Fitting a nanobody to an acidic face of cytochrome c-550 PedF

How does a protein grip a surface where carboxylates sit right beside hydrophobic side chains? Covering the hydrophobic groups releases water, which is favorable, but stripping water from a carboxylate is costly unless a charge or hydrogen bond replaces it. That was the problem posed by this site on our target, cytochrome c-550 PedF. Every structure and change in binding described here was predicted by computer, and none was measured.

The target sequence was: MKNLKKIALVVLATSTLAFGHGDVTPQAVETKGLEKVAADVIVNPFRDNEIAIEIGKSAYNTNCARCHGLGAVSGGVAPDLRALDPKDDDIDEYFVTKVMEGAVRNGNVYMPPFGEVLSSEAIWAIRSWVETLPTDDL

The starting nanobody was: QVQLVESGGGLVRPGGSLRLSCAASGSTSSIFVMGWYRQAPGKQRELVARILRRGTTKYADSVKGRFTISRDNAKNAVYLQMNSLKPEDTAVYYCNARAIWRRLYEYWGQGTQVTVSS

In silico complex, binder last:
């Protein structure tokens, strides 16, 4: 038991090196119950859709929460996604494009591209769930 | 913080052309849309054109086919080429930028006067 601190310290050090902006591995999301969405759709087709909101919560927690925060409350490593106004089609287009393409500059991955792993349905489900979140602290 | 500086306004005859420029400075990496709005005396400010970082454009119906918005992401600049100008295009033209980080931020330039008259 004398080496428990060393083992815990080594695990924590290696774990913190694995966490950071852009080191999330995209995870596929089941979207049964949602209509198919073409890849070129740029306005949220699932706004207020209860099935999309349920799927979106799970998809967000798996794919986004480590960087964008629990309940989409930003901890400072990534933007607060609740700030994306649902009444603005330009913001919808920005959202879907950013999630698909990620943020990669000079070989540095600030956000991985999700477009080859997340379907359009999953991406819009995430948006639909975030739109339901409280914004009082914004 | 982001500062926007417009240039290129002036007086032009009907049918003439002008090119507006807007340069963004400061914390520009989070800007995702830039655009032009205009305000004539006694009227509300209205959208003229806007362009996303990836180049997608939208125009007010009143300027489609006459105005072209473009963007230089390396210079953090947006341009409005205004052709076939009409007296009803007379207004102060404002550069606008929107950025997202912890919040949605919106920035405005000081405005540049465009006057179309004989």
């Amino acid at each position: 038991m004398k080496n428990l601190k060393k083992i815990a310290l080594v695990v924590l050090a290696t774990s913190t090196l694995a966490f950071g902006h852009g080191d999330v591995t995209p995870q596929a999301v089941e979207t049964k119950g949602l209509e198919k969405v073409a890849a070129d759709v740029i306005v949220n087709p699932f706004r207020d859709n209860e099935i999309a909101i349920e799927i979106g919560k799970s998809a967000y927690n798996t794919n986004c929460a480590r960087c964008h925060g629990l309940g989409a409350v930003s901890g400072g490593v990534a933007p607060d996604l609740r700030a994306l106004d649902p009444k603005d089609d330009d913001i919808d287009e920005y959202f879907v494009t950013k999630v698909m393409e990620g943020a990669v500059r000079n070989g540095n991955v600030y956000m991985p591209p999700f477009g080859e792993v997340l379907s359009s349905e999953a991406i819009w489900a995430i948006r639909s769930w975030v739109e339901t979140l409280p914004t009082d602290d914004l | 913080q982001v500062q926007l500086v417009e240039s290129g306004g002036g007086l032009v005859r009907p049918g003439g052309s002008l090119r507006l420029s807007c340069a963004a400075s400061g914390s520009t990496s989070s800007i995702f849309v830039m655009g032009w709005y205009r305000q004539a005396p006694g009227k509300q400010r209205e959208l003229v054109a806007r362009i996303l970082r990836r180049g997608t454009t939208k125009y007010a119906d009143s300027v489609k086919g006459r105005f072209t918005i473009s963007r230089d992401n390396a210079k953090n600049a947006v341009y409005l080429q205004m052709n076939s100008l009409k007296p009803e295009d007379t207004a102060v033209y404002y550069c606008n930028a929107r950025a997202i980080w912890r919040r949605l931020y919106e920035y405005w330039g000081q405005g540049t006067q465009v006057t179309v008259s004989s």

Residues are numbered sequentially along each chain, not by an antibody scheme. In the starting model, the binder's R50, K58 and R98 paired with the target's D88 or D90, while its F32 and I100 lay against a patch that included the target's L84, I91 and Y94. Each step added mutations to the best design so far, the incumbent.

Step 1 was R102I/R103F, in CDR3. The binder's R102 had hydrogen-bonded to the backbone of target S74, and R103 had rested on target L138. Predicted affinity rose, and this became the incumbent. In a shifted pose, I102 lay against target G76 and A78 and made a backbone-to-backbone hydrogen bond with D80, while F103 covered D80 and L138. Binder R54 gained a salt bridge to target E101, and I100 traded target A83 for P79. The binder's K58 lost its bridge to D90, and W101 its backbone bond to D80. Nonpolar side chains probably suited this loop of small residues, though neither mutation could be credited alone.

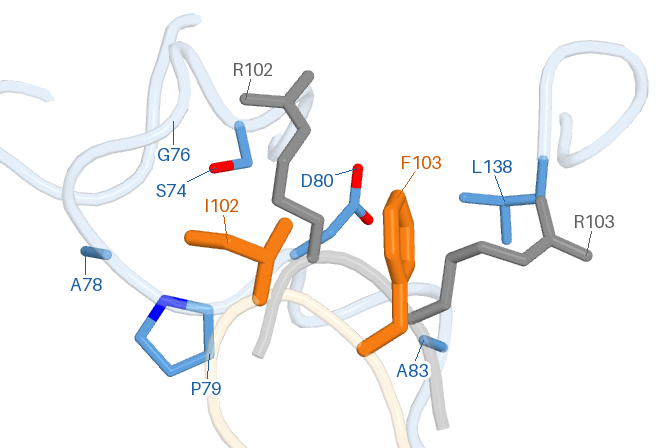
R102I/R103F is shown with old side chains in gray, new ones in orange, and target residues, including S74, G76, A78, D80 and L138, in blue. Each close-up shows one of several predicted models, with close polar atoms joined by dashes; the description keeps to bonds found in a majority of the models.

Step 2 tried F32Y/L52E. In CDR1, F32 had sat against target I91 and Y94, and in CDR2, L52 had touched target E93. The calculation strongly disfavored the pair, and it was dropped. No reliable pose emerged, so there were no new contacts to read. A glutamate beside E93 would be expected to repel it, and the tyrosine hydroxyl may have been costly to bury.

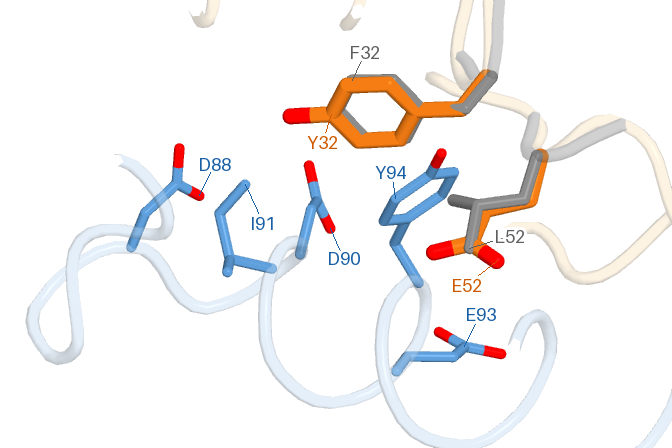
F32Y/L52E is shown near target D88, D90, I91, E93 and Y94.

In step 3, V33A/W101G changed a CDR1 valine with no persistent target contact and a CDR3 tryptophan that only grazed target P79. Predicted affinity was essentially unchanged, and the incumbent stayed. A33 likewise had no lasting contact, and G101 still brushed P79. The large indole ring apparently contributed little in this pose.

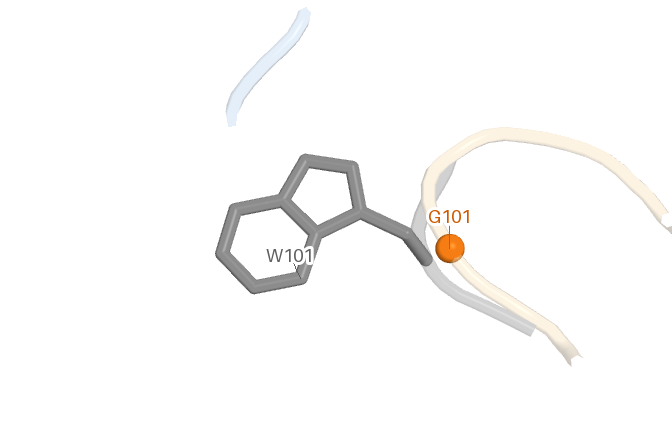
W101G is shown, with no target residue near enough to be drawn.

Step 4 combined R50L/I100V/L104I. R50, in CDR2, had formed a salt bridge with target D90. In CDR3, I100 had nestled among target P79, L84 and Y94, and L104 had skimmed target I91. Predicted affinity fell sharply, and the mutations were discarded. The binder could not be placed with confidence, perhaps because it had lost a charge pair and shortened a well-packed side chain at once.

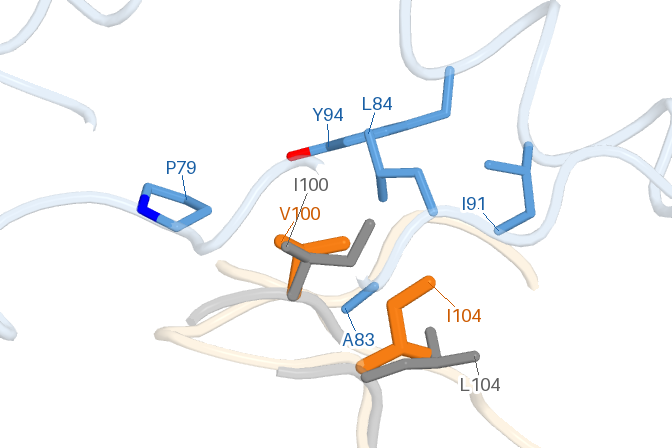
I100V/L104I is shown with target P79, A83, L84, I91 and Y94.

Step 5, R50Y/T56L/I100T, again changed the arginine paired with target D90 and the isoleucine against P79, L84 and Y94, along with CDR2's T56, which had hydrogen-bonded to target E93. It was heavily disfavored by the calculation, and the incumbent stood. There was no trustworthy pose. Plausibly, the acids had lost polar partners while the hydrophobic patch had been handed a hydroxyl.

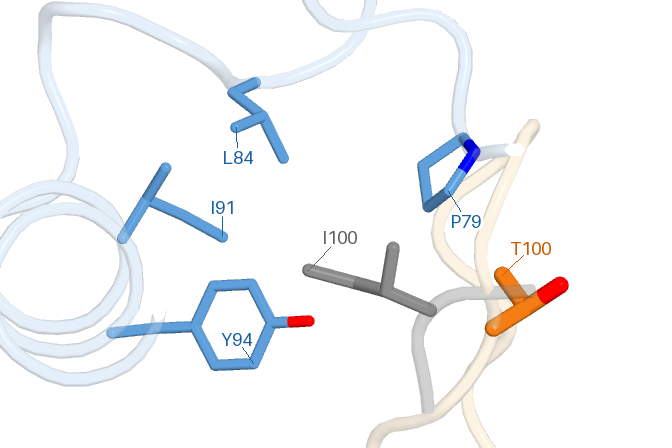
I100T is laid onto the incumbent's pose, among target P79, L84, I91 and Y94.

Step 6 brought F32M/L52Y/R54H. F32 had contacted target I91 and Y94, L52 had met E93, and CDR2's R54 had hydrogen-bonded to T97 and paired with E101. Predicted affinity fell steeply, so nothing was kept. With the binding mode uncertain, blame could not be assigned, though a flexible methionine may have been a poor substitute for a flat ring.

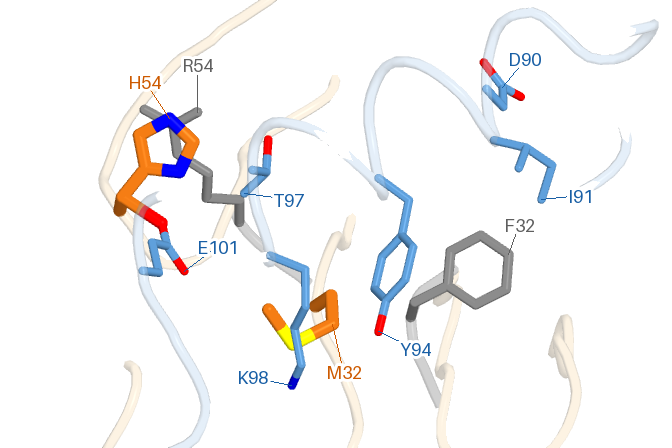
F32M/R54H is shown with target residues including I91, Y94, T97 and E101.

Step 7 was S29T/R98S. S29, in CDR1, had only just reached target R105, whereas R98, in CDR3, had bridged target D88 and D90. The calculation disfavored this variant by a wide margin, and it was set aside. It yielded no dependable complex. Losing the arginine seemed the likelier cause, since serine has neither the charge nor the reach to engage those acids.

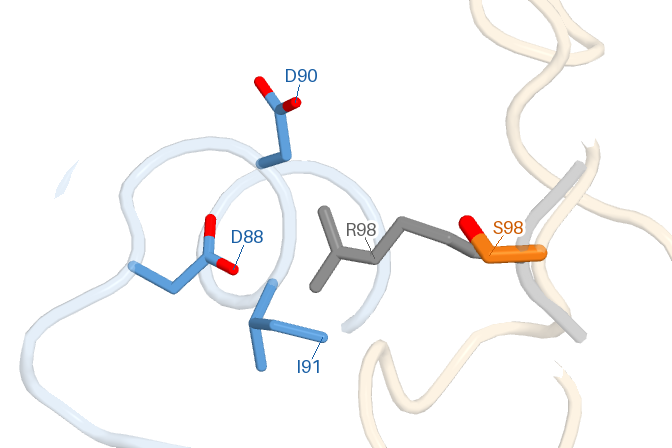
R98S is laid onto the incumbent's pose, beside target D88, D90 and I91.

In step 8 came S29D/R54G/W101G. S29 and W101 had made glancing contact with target R105 and P79, respectively, and R54 had engaged target T97 and E101. There was a large fall in predicted affinity, and the incumbent remained. The pose was unresolved. W101G had been tolerated earlier, so one candidate was the glycine at 54, which removed the side chain covering T97 and may have loosened CDR2.

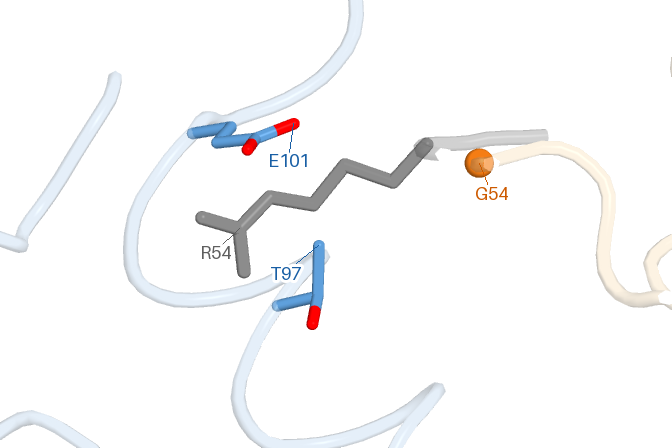
R54G is shown with target T97 and E101.

Step 9 tried R54M/W101G/L104P. Again R54 had engaged target T97 and E101, while W101 and L104 had lightly touched target P79 and I91. The calculation favored this set, and all three mutations were carried forward. M54 lay along T97 and E101, G101 still grazed P79, P104 settled against target A83, and F32 gained contact with target D90. The salt bridge at 54 was evidently dispensable here. Methionine may have preserved the useful packing while proline stiffened CDR3, but their effects were not separated.

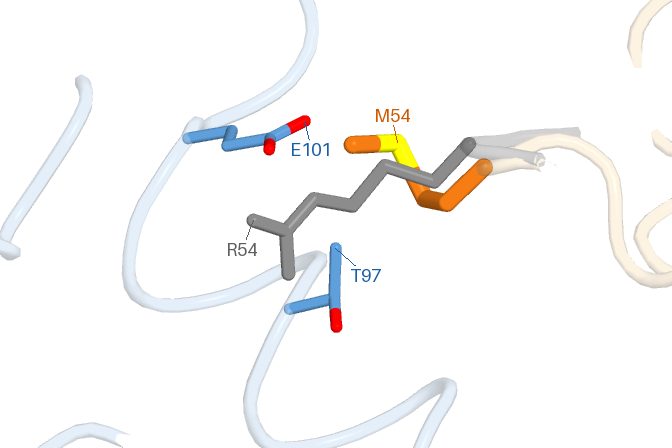
R54M is shown with target T97 and E101.

Step 10, I100L/P104E, altered the isoleucine against target P79, L84 and Y94 and the new proline against target A83. Predicted affinity fell far below the incumbent's, and the pair was rejected. No convincing pose was found. Leucine branches differently and may have fitted the patch poorly, while glutamate would have brought negative charge toward an already acidic face.

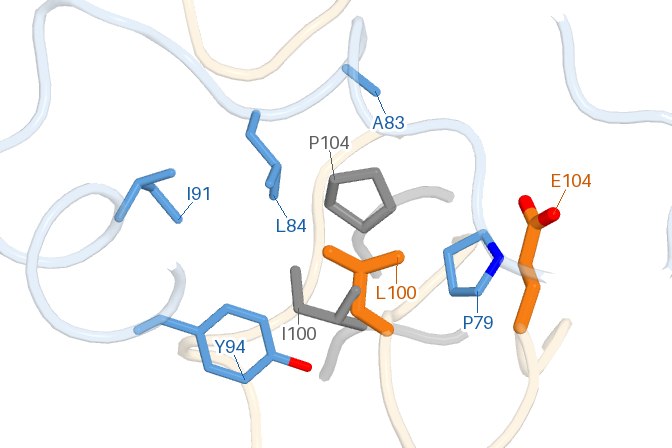
I100L/P104E is shown with target P79, A83, L84, I91 and Y94.

Step 11 was F32I/I102L/F103G. F32 had covered target D90, I91 and Y94. I102 had lain along target G76, V77 and A78, its backbone bonded to D80, and F103 had met D80 and L138. This was strongly disfavored by the calculation and went no further. The model could not settle on a complex. Removing two aromatic rings probably cost packing surface, and the leucine's own effect remained unknown.

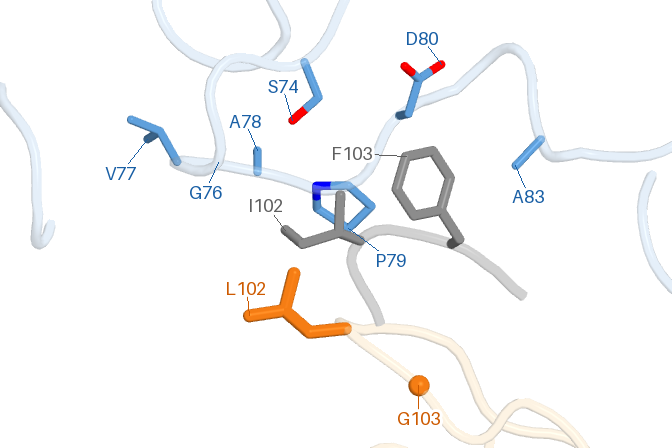
I102L/F103G is shown with target residues including G76, V77, A78 and D80.

Step 12 introduced M54N/R98N/F103V. M54 had rested on target T97 and E101, R98 had paired with D88 and D90, and F103 had leaned on D80 and L138. Predicted affinity fell greatly, leaving the incumbent in place. No credible pose remained. All three side chains had become shorter, and, as in step 7, losing the charge at 98 was a reasonable suspect.

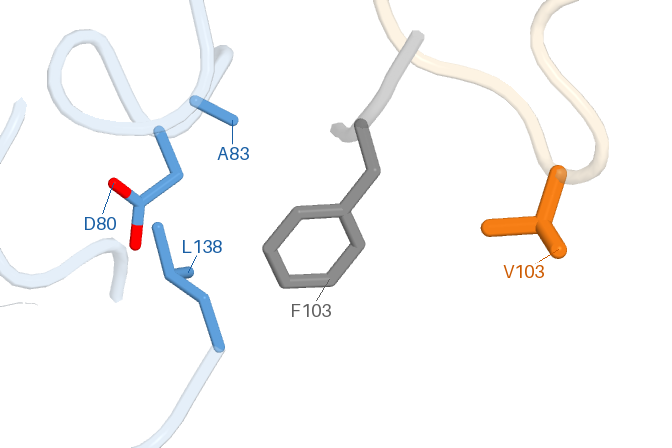
F103V is laid onto the incumbent's pose, near target D80, A83 and L138.

In step 13, S29D/R53K changed the serine at the fringe of target R105 and a CDR2 arginine with no regular target contact. Predicted affinity rose, and both mutations joined the incumbent. D29 still only brushed R105, and K53 found no stable partner. Attraction between the aspartate and R105 may have helped, but the contacts themselves did not explain the gain.

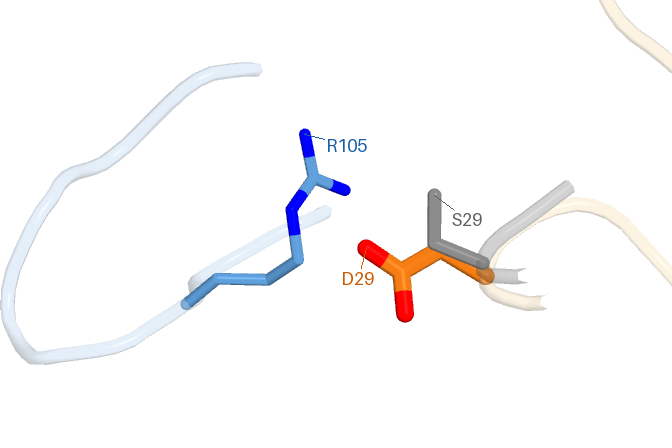
S29D is shown with target R105.

Step 14 made the single mutation R50Y, at the arginine salt-bridged to target D90. The calculation strongly disfavored it, and the arginine stayed. This change alone left the binder without a reliable pose, most likely because tyrosine could not replace the charge pairing. Losing R50 could therefore have been enough to account for steps 4 and 5 as well.

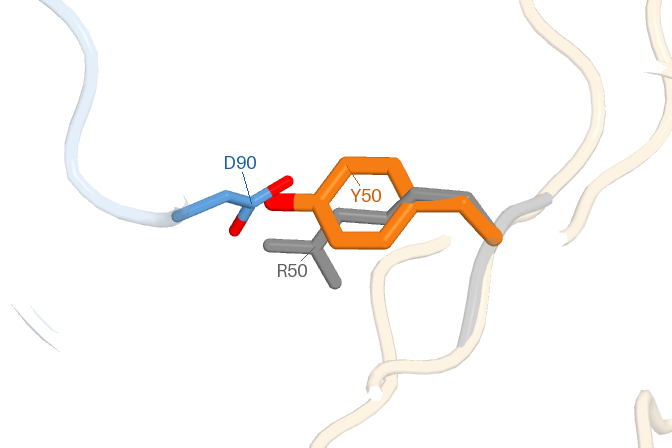
R50Y is laid onto the incumbent's pose, beside target D90.

Step 15 combined F32Y/L52V/F103E. F32 had lain over target D90, I91 and Y94, L52 against D90 and E93, and F103 against D80 and L138. Predicted affinity fell markedly, and none of the mutations survived. The pose was too uncertain to interpret. A glutamate next to target D80 suggested repulsion, although F32Y had also been present in step 2 and could have contributed both times.

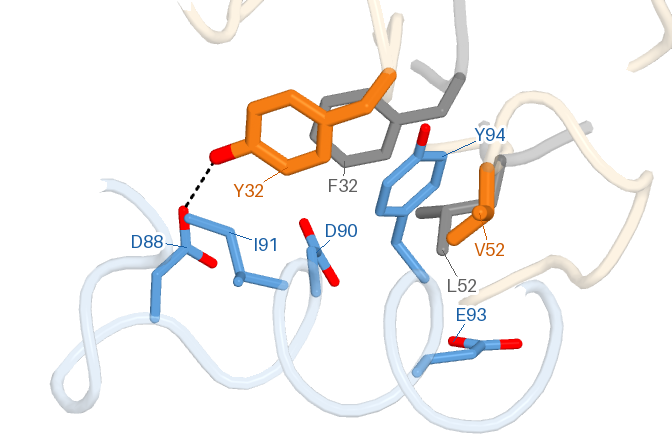
F32Y/L52V is shown near target D88, D90, I91, E93 and Y94.

Step 16 was M54H alone, where the methionine had been resting on target T97. Predicted affinity held about level, and methionine was retained. The histidine contacted T97 and E101 and added a hydrogen bond to E101. That bond may only have repaid the cost of taking polar groups out of water. The result also pointed toward positions 32 and 52 as the trouble in step 6.

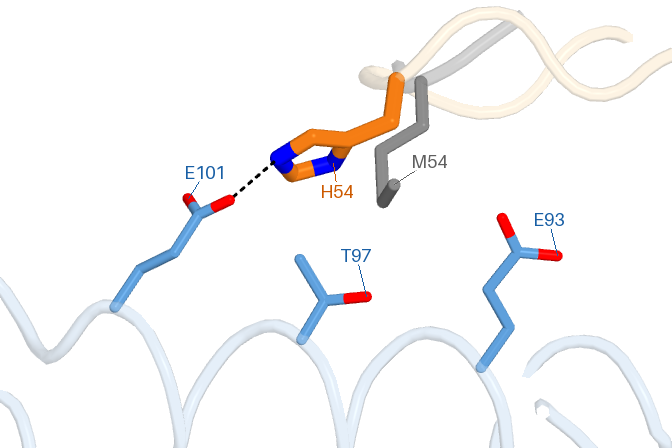
M54H is shown with target E93, T97 and E101.

Step 17 tried L52K/R98Y. L52 had touched target D90 and E93, and R98 had bridged D88 and D90. The pair was sharply disfavored by the calculation and was not kept. No well-defined complex resulted. A lysine near the acids apparently could not make up for the lost arginine, or else was itself a poor fit.

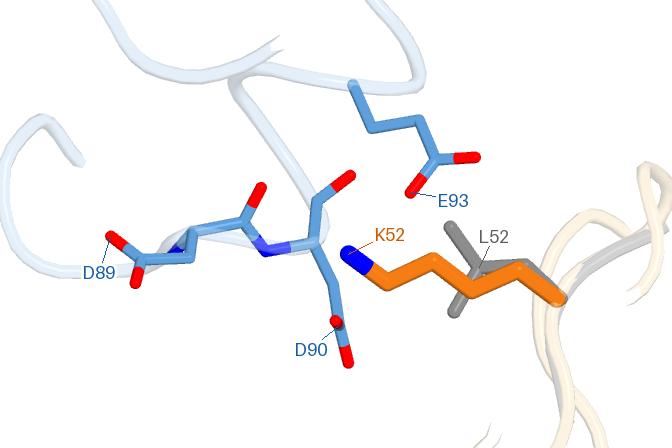
L52K is laid onto the incumbent's pose, near target D89, D90 and E93.

Step 18 made V33A by itself, at a valine that by then just grazed target D90. Predicted affinity rose, and the variant became the incumbent. A33 had no lasting target contact, but binder M54 gained contact with target E93 while I102 lost target V77. A smaller neighbor of F32 may have let the loops settle differently, though the contacts gave no clear explanation. The same mutation had made no evident difference alongside W101G in step 3, so its value seemed to depend on the surrounding sequence.

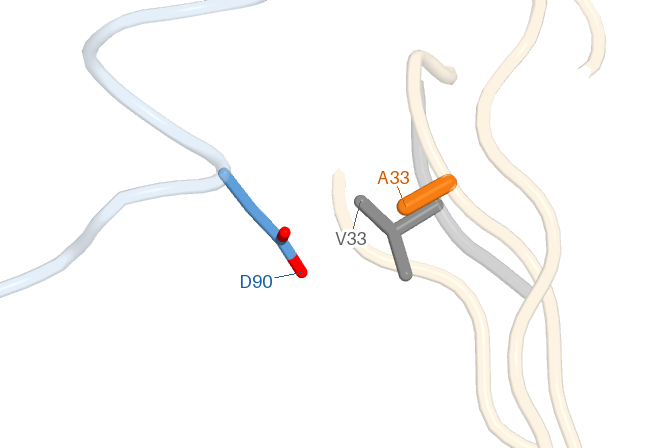
V33A is shown with target D90.

That design was the best overall. It carried S29D/V33A/R53K/R54M/W101G/R102I/R103F/L104P, its interface was modelled with confidence, and the calculation strongly favored it over the start.

Its sequence was: QVQLVESGGGLVRPGGSLRLSCAASGSTDSIFAMGWYRQAPGKQRELVARILKMGTTKYADSVKGRFTISRDNAKNAVYLQMNSLKPEDTAVYYCNARAIGIFPYEYWGQGTQVTVSS

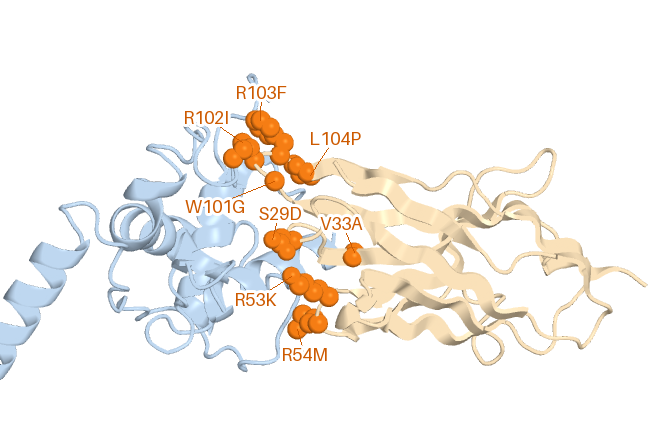
The final complex is shown with the target in pale blue, the binder in pale orange, and side chains that differ from the start as orange spheres.

So what did this target want from a binder? The predictions favored arginines at binder positions 50 and 98, the first facing target D90 and the second spanning D88 and D90. The evidence was cleanest for R50, which was replaced on its own. Beside those charges, they favored a phenylalanine at 32 over target I91 and Y94, an isoleucine at 100 against P79, L84 and Y94, and a leucine at 52 with a hydrogen-bonding threonine at 56 next to E93. These positions were only ever changed in combination, so their individual needs were less certain.

Along the target's loops, the predictions favored a nonpolar CDR3, with I102 against G76 and A78 and backbone-bonded to D80, F103 over D80 and L138, and P104 on A83. There was more freedom at the edges. Binder position 54 accepted methionine or histidine against target T97, 101 needed no side chain, an aspartate was accommodated at 29 near target R105, and alanine was preferred at 33 in the final setting. The changes to avoid, by these predictions, were removing either anchoring arginine and, with less certainty, placing glutamate at 52, 103 or 104 or reshaping the packed hydrophobic side chains, even by substitutions that looked conservative.